Mutating an antibody Fv against a glutaredoxin

The target is glutaredoxin from Candidatus Nanohalobia: MSEEIEVFTTPTCPYCTKIKKWLDENNHSYKEHNVGEDKEQAKRMIQRTGQRGVPQTFIGDETVLGFQPDKIEKAIQKEIES

The starting Fv, its heavy chain (HC) and light chain (LC) each numbered sequentially, is: VH: QVQLQQSDAELVKPGASVKISCKASGYDAKYVVMHWVKQKPEQGLEWIGYILIDNGNAKYNEKFKGKATLTADKSSSTAYMQLNSLTSEDSAVYFCKMLPIDYWGQGTTLTVSS VL: DIVMTQSQKFMSTSLGNRVSVTCKASQNIGIALAWFQQKPGQSPKTLIYSASIRHSGVPDRFTGSGSGTDFTLTINNVQSEDLAEYFCQQEYSSTYTFGGGTKLEIK

Here is the predicted structure of the unmutated complex.
Amino acid sequence: MSEEIEVFTTPTCPYCTKIKKWLDENNHSYKEHNVGEDKEQAKRMIQRTGQRGVPQTFIGDETVLGFQPDKIEKAIQKEIES
Amino acid sequence: QVQLQQSDAELVKPGASVKISCKASGYDAKYVVMHWVKQKPEQGLEWIGYILIDNGNAKYNEKFKGKATLTADKSSSTAYMQLNSLTSEDSAVYFCKMLPIDYWGQGTTLTVSS
Amino acid sequence: DIVMTQSQKFMSTSLGNRVSVTCKASQNIGIALAWFQQKPGQSPKTLIYSASIRHSGVPDRFTGSGSGTDFTLTINNVQSEDLAEYFCQQEYSSTYTFGGGTKLEIK
């Protein structure tokens, strides 16, 4: 089964828009958390990574900070192979 | 409500170690991420690292590896920073800063003097 | 490390004026930028995060703008209590870095 991908974003974040577009173009489904509105998801994000800057992408037990599609791709492949 | 209380100022000799504490109150310790920041007189701010109070996982600025050791006590909601092999370059005010609420402690002045 | 540059170390202004503090990142950091105020003898206080979002309790005369590499903190209707040093910080990378600071003086 594929792992759920979660993306933590804010509405005015250009890199958040880019990462969602990249995920769509590469046929990866994901759940989006707007951390400007959803304070519980903001807490969960910060508790896991220690940082509040967006975007952040959770792939299983892996986390990727910022717009780093190569790292996201590697993390997705790792979850598929496990 | 939410408060950060740091330990008192320290005057120590070169070569010693010191342990600075930062207690968070009024917030669930499970969610506290404690950052540490150094400020020397007439200089800017320097990020040291952070620690997750819940499980003690820490991340460090490479410049401070070996100098600083971060630990935490979840039951008291307290983060600690130990500074080793002190020199005059370590004389500074040290701040803790918590997330997600984004509060700063009052600062702990460390003076390393012979 | 991402270098944060505040090109003006000192700025002087008068009550009621508008002043702009600038900060430049050595690489694109999106909107992952915070602004802090430090009054003499005090700890820093967070003013702005995510480039433009005011922290709770910060007066609306403080505004943040910019994205990418160039960021501005604007203080409208400067008050006497705005005498402080202002720092930017990038929150994009795993190693946080601060600008060198800008001291604002009120004539």

All structures and binding outcomes here are computed predictions, not measurements.

Problem: Rank HC Tyr27 to Glu against the parent, the best design so far. Which binds more strongly?

Solution: Neither; they are predicted to be equivalent, so the parent stays. Tyr27 only grazes target Lys43, and Glu makes no lasting contact. HC Tyr31, Asp54 and Leu99 also lose contacts, at no evident cost.

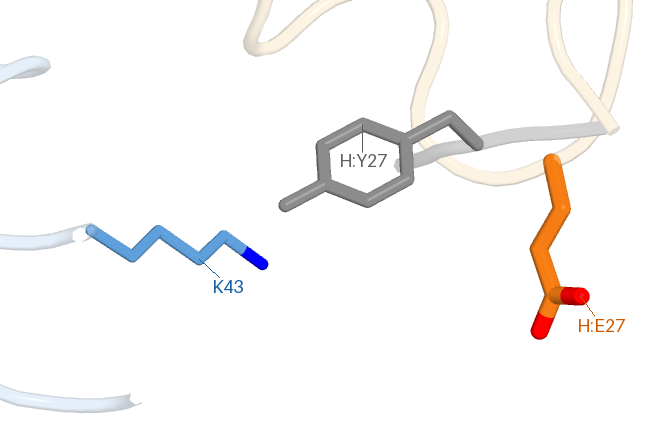
HC Tyr27 to Glu, with the old side chain gray, the new one orange and target Lys43 blue. The close-ups each come from a single predicted structure, whose polar contacts are dashed; the discussion ignores those that don't recur across predictions.

Problem: Does HC Pro100 to Met leave binding better or worse?

Solution: Neither; modelled binding is about equal, and the parent stays. This CDR-H3 proline rests against target Lys43, while Met meets target Gly53 and Val54 in a different pose, apparently an even trade.

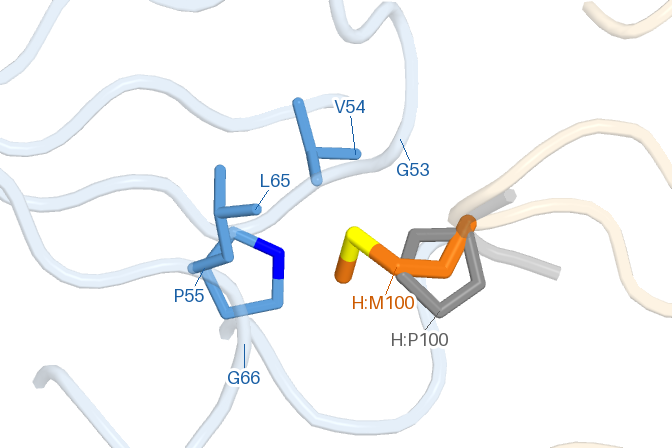
HC Pro100 to Met, with target Gly53, Val54 and Pro55.

Problem: Judge the mutant combining HC Pro100 to Ser and LC Ser94 to Tyr. Does binding drop?

Solution: Yes, predicted binding drops. In the parent, Pro100 touches target Lys43 and Ser94 brushes target Gln51. The mutant cannot be placed reliably, and neither mutation can be blamed alone.

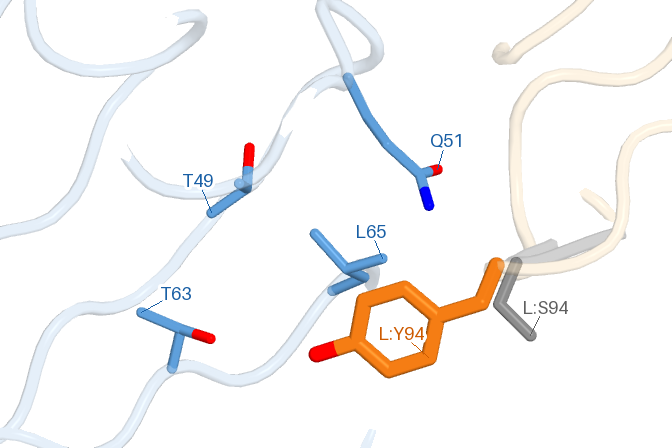
LC Ser94 to Tyr, with target Gln51 and Leu65.

Problem: Is HC Asp102 to Gln positive, negative or null for affinity?

Solution: Negative, the prediction says. Asp102 in CDR-H3 forms a salt bridge with target Arg52, and the mutant finds no convincing fit. Neutral Gln probably cannot replace that charge pairing.

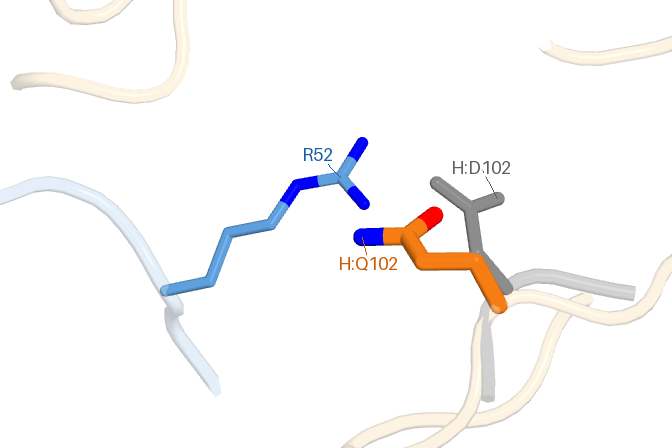
HC Asp102 to Gln, with target Arg52.

Problem: What does HC Val33 to Ala do to affinity?

Solution: It raises predicted affinity, and this mutant becomes the parent. Val33 in CDR-H1 lies against target Ile46 and Gly50; Ala keeps only Gly50. LC Asn28 gains a backbone hydrogen bond to target Tyr15, so the smaller side chain may let the Fv settle more favorably.

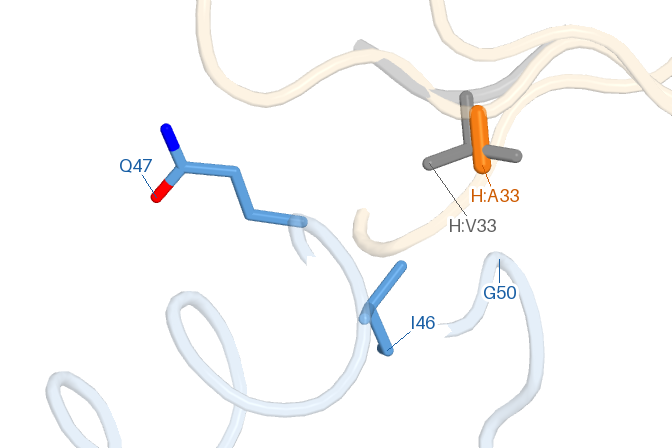
HC Val33 to Ala, with target Ile46, Gln47 and Gly50.

Problem: Suppose LC Ser94 to Phe is introduced. What happens to binding?

Solution: It is expected to weaken greatly. Ser94 in CDR-L3 lightly touches target Gln51 and Leu65, and the mutant has no dependable pose. The ring may be hard to accommodate among this parent's neighboring side chains.

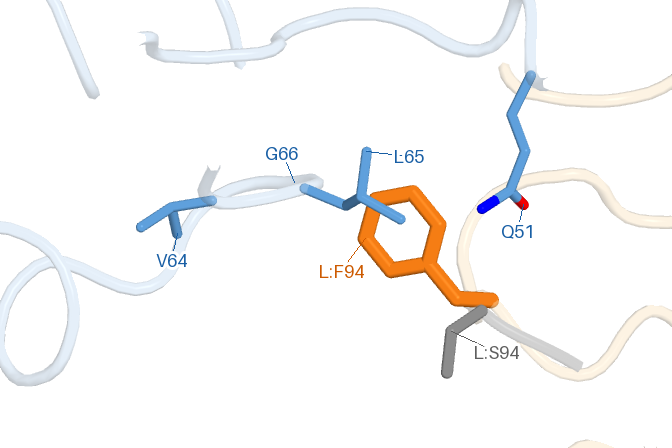
LC Ser94 to Phe, with target Gln51 and Leu65.

Problem: Which binds more strongly, the parent or a mutant with HC Pro100 to Thr and LC Glu91 to Tyr?

Solution: The parent, by a wide predicted margin. Pro100 now only skims target Lys43 and Ile46, whereas Glu91 forms a salt bridge with target Arg52. The lost charge is the likelier cause, but the mutant's placement is uncertain and neither mutation is tested alone.

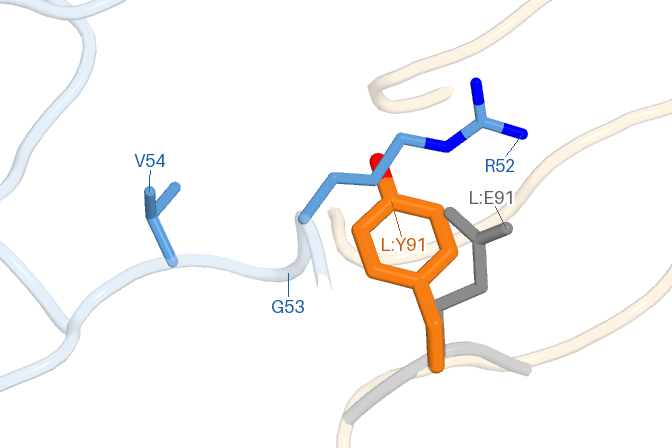
LC Glu91 to Tyr, with target Arg52, Gly53 and Val54.

Problem: Is binding better or worse with LC Tyr92 to Arg?

Solution: Far worse, as modelled. Tyr92 in CDR-L3 nestles against target Tyr15 and Gly66 and hydrogen bonds to the backbone of target Phe67. Arg yields no credible pose, suggesting that a flexible, charged side chain is a poor substitute for the ring.

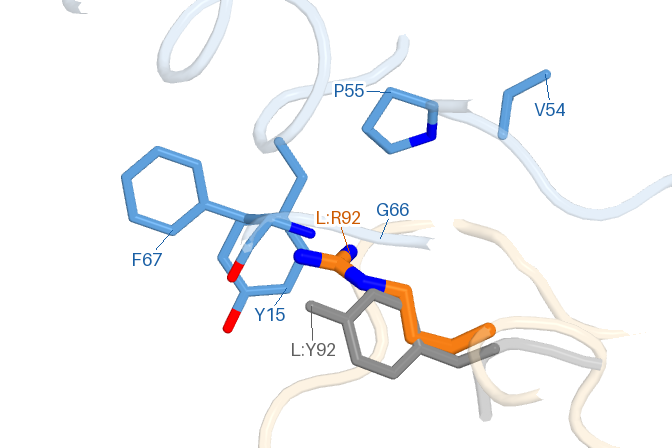
LC Tyr92 to Arg, with target Tyr15, Gly66 and Phe67.

Problem: Judge LC Ala32 to Ser. Does binding drop?

Solution: No, predicted binding holds steady, and Ala stays. Ala32 in CDR-L1 has no stable contact, while Ser hydrogen bonds to the backbone of target Val54. That bond may only repay the cost of taking the hydroxyl out of water.

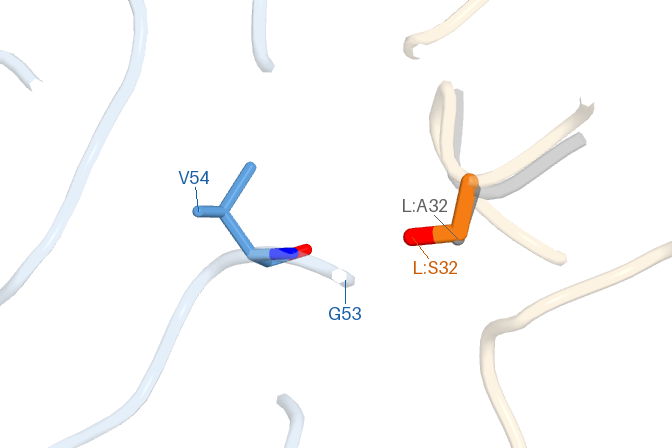
LC Ala32 to Ser, with target Gly53 and Val54.

Problem: How does HC Tyr50 to His rate for affinity: positive, negative or null?

Solution: Positive in the prediction, making this mutant the parent. Both rings at this CDR-H2 position hydrogen bond to the backbone of target Thr49 and touch target Gly50 and Gln51. His gives up packing against Thr49, so the contacts do not explain the gain.

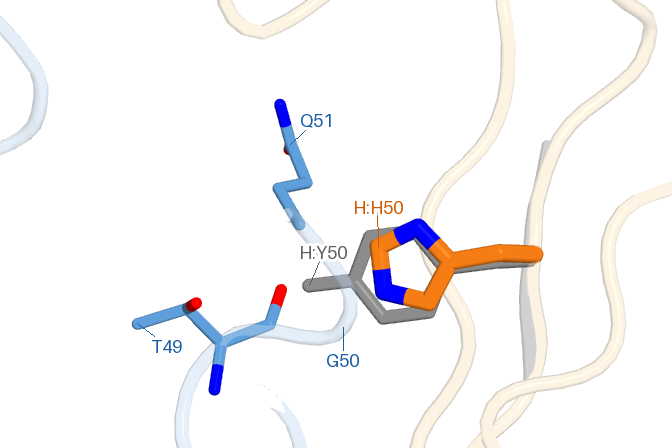
HC Tyr50 to His, with target Thr49, Gly50 and Gln51.

Problem: What do LC Ala32 to Ser and LC Tyr49 to Asp together do to affinity?

Solution: They leave computed affinity about the same, and neither is kept. Ala32 grazes target Gly53, and Ser grazes Val54 too. At framework position 49, Asp lies against target Arg52 as Tyr does, with no salt bridge despite its charge.

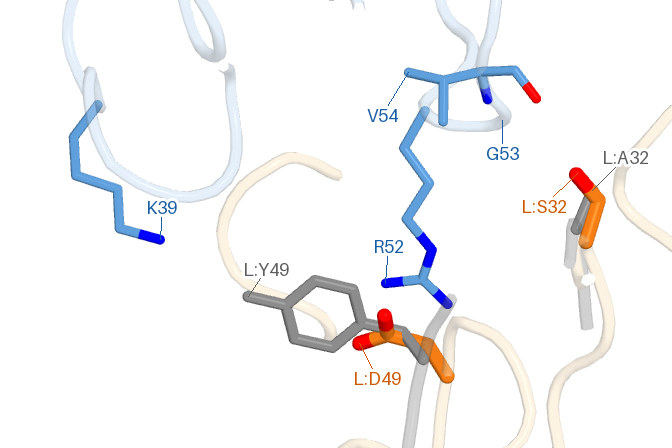
LC Ala32 to Ser and Tyr49 to Asp, with target Arg52, Gly53 and Val54.

Problem: Suppose LC Ala32 to Trp and LC Tyr49 to Trp are introduced. How does binding respond?

Solution: It is predicted to weaken sharply. The parent's residues sit beside target Gly53 and Arg52, respectively, and the mutant has no trustworthy placement. Crowding by either large ring, or both, is plausible.

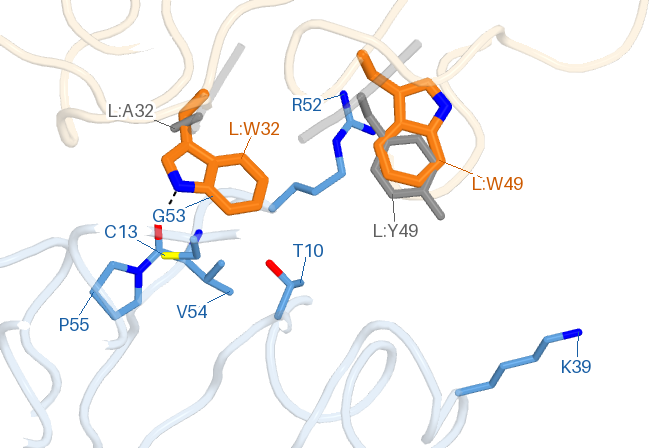
LC Ala32 to Trp and Tyr49 to Trp, with target Arg52, Gly53 and Val54.

Problem: Rank HC Leu99 to Ile against the parent. Which binds more strongly?

Solution: The parent is predicted to be far stronger. Leu99 in CDR-H3 presses against target Arg52, whereas Ile contacts target Ile46 instead. The two are equal in size, so branching nearer the backbone probably spoils the fit around the arginine.

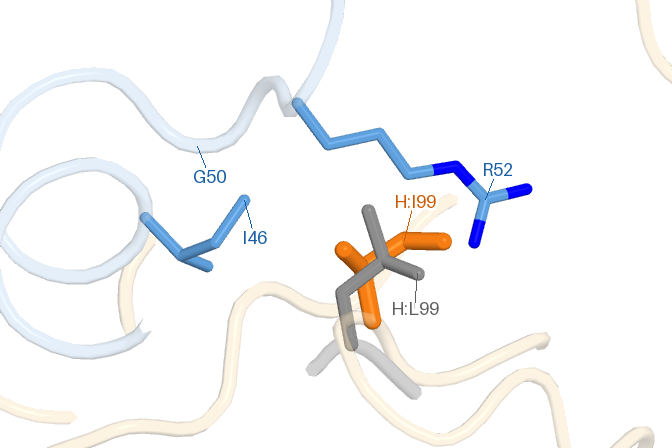
HC Leu99 to Ile, with target Ile46, Gly50 and Arg52.

Problem: Do LC Ser94 to Phe and LC Tyr96 to Trp together leave binding better or worse?

Solution: Better, as modelled, and both pass into the parent. Where Ser makes only glancing contact, Phe94 packs against target Leu65 and forms a backbone hydrogen bond to target Gln51. Trp96 keeps Tyr's hydrogen bond to Gln51, but both it and HC His50 stop packing there. Since Phe94 alone fares badly in an earlier parent, its fit may depend on Trp96, HC His50 or both.

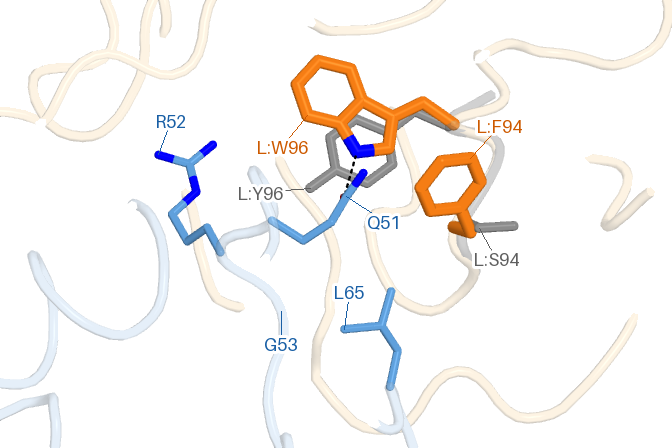
LC Ser94 to Phe and Tyr96 to Trp, with target Gln51 and Leu65.

Problem: Judge HC Leu99 to Phe with LC Phe94 to Val. Does binding drop?

Solution: Yes, predicted binding drops steeply. The mutations replace residues that pack against target Arg52 and Leu65, respectively, and no reliable pose emerges. Either change of shape could be responsible.

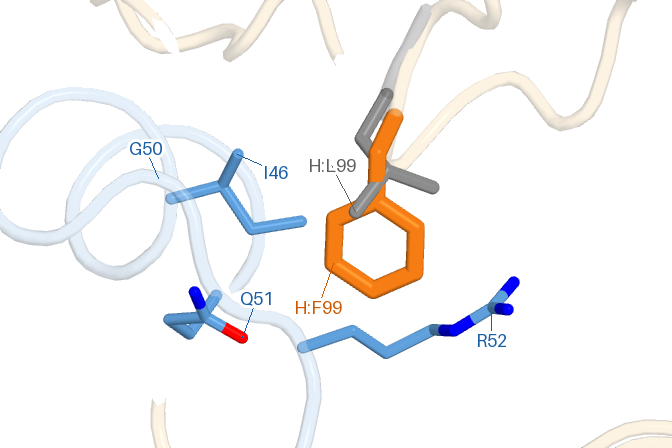
HC Leu99 to Phe, with target Ile46 and Arg52.

Problem: Is HC His50 to Tyr positive, negative or null for affinity?

Solution: Null, by prediction, so His stays. Tyr keeps the hydrogen bond to the backbone of target Thr49 and the contact with target Gly50, and regains packing against Thr49. The earlier advantage of His seems to depend on its surroundings, which now include LC Phe94 and Trp96.

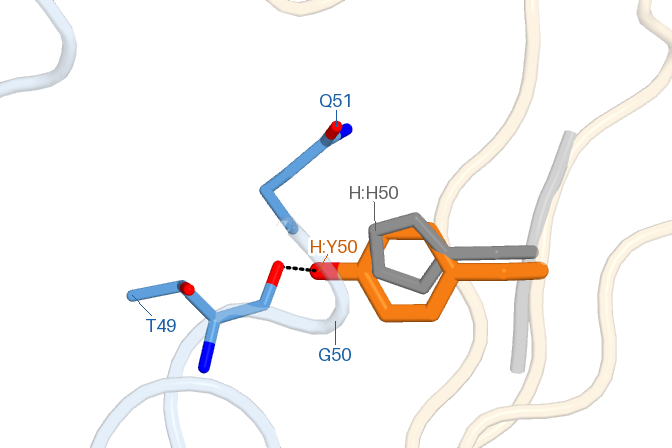
HC His50 to Tyr, with target Thr49, Gly50 and Gln51.

The best design carries HC Val33 to Ala, HC Tyr50 to His, LC Ser94 to Phe and LC Tyr96 to Trp. It is predicted to bind far better than the start, with moderate confidence in its interface. Its sequence is: VH: QVQLQQSDAELVKPGASVKISCKASGYDAKYVAMHWVKQKPEQGLEWIGHILIDNGNAKYNEKFKGKATLTADKSSSTAYMQLNSLTSEDSAVYFCKMLPIDYWGQGTTLTVSS VL: DIVMTQSQKFMSTSLGNRVSVTCKASQNIGIALAWFQQKPGQSPKTLIYSASIRHSGVPDRFTGSGSGTDFTLTINNVQSEDLAEYFCQQEYSFTWTFGGGTKLEIK

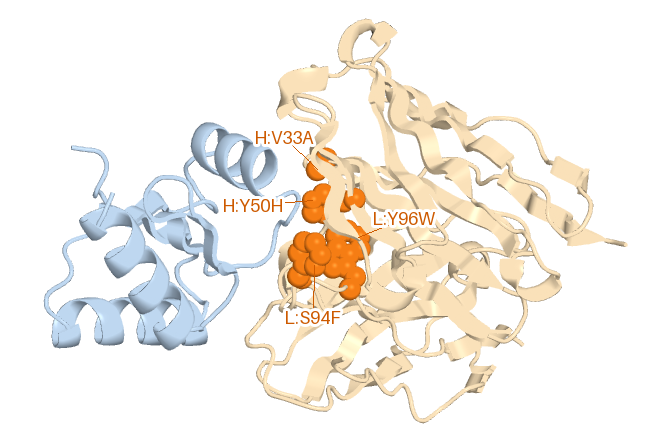
The final complex, with the target pale blue, the binder pale orange and the mutated side chains as orange spheres.

The predictions favor a binder that surrounds target Arg52 with acidic side chains at HC 102 and LC 91 and a leucine at HC 99. Along the same target loop, HC His35 and either His or Tyr at HC 50 hydrogen bond to the backbone, and small Ala is preferred to Val at HC 33. LC Tyr92 supplies a ring against target Tyr15 and Gly66, while LC Phe94 and Trp96, favored as a pair, engage target Leu65 and Gln51.

The predictions argue against neutralizing HC Asp102, reshaping HC Leu99, putting Arg at LC 92, placing Trp at both LC 32 and 49, or adding Phe at LC 94 without the accompanying changes around target Gln51.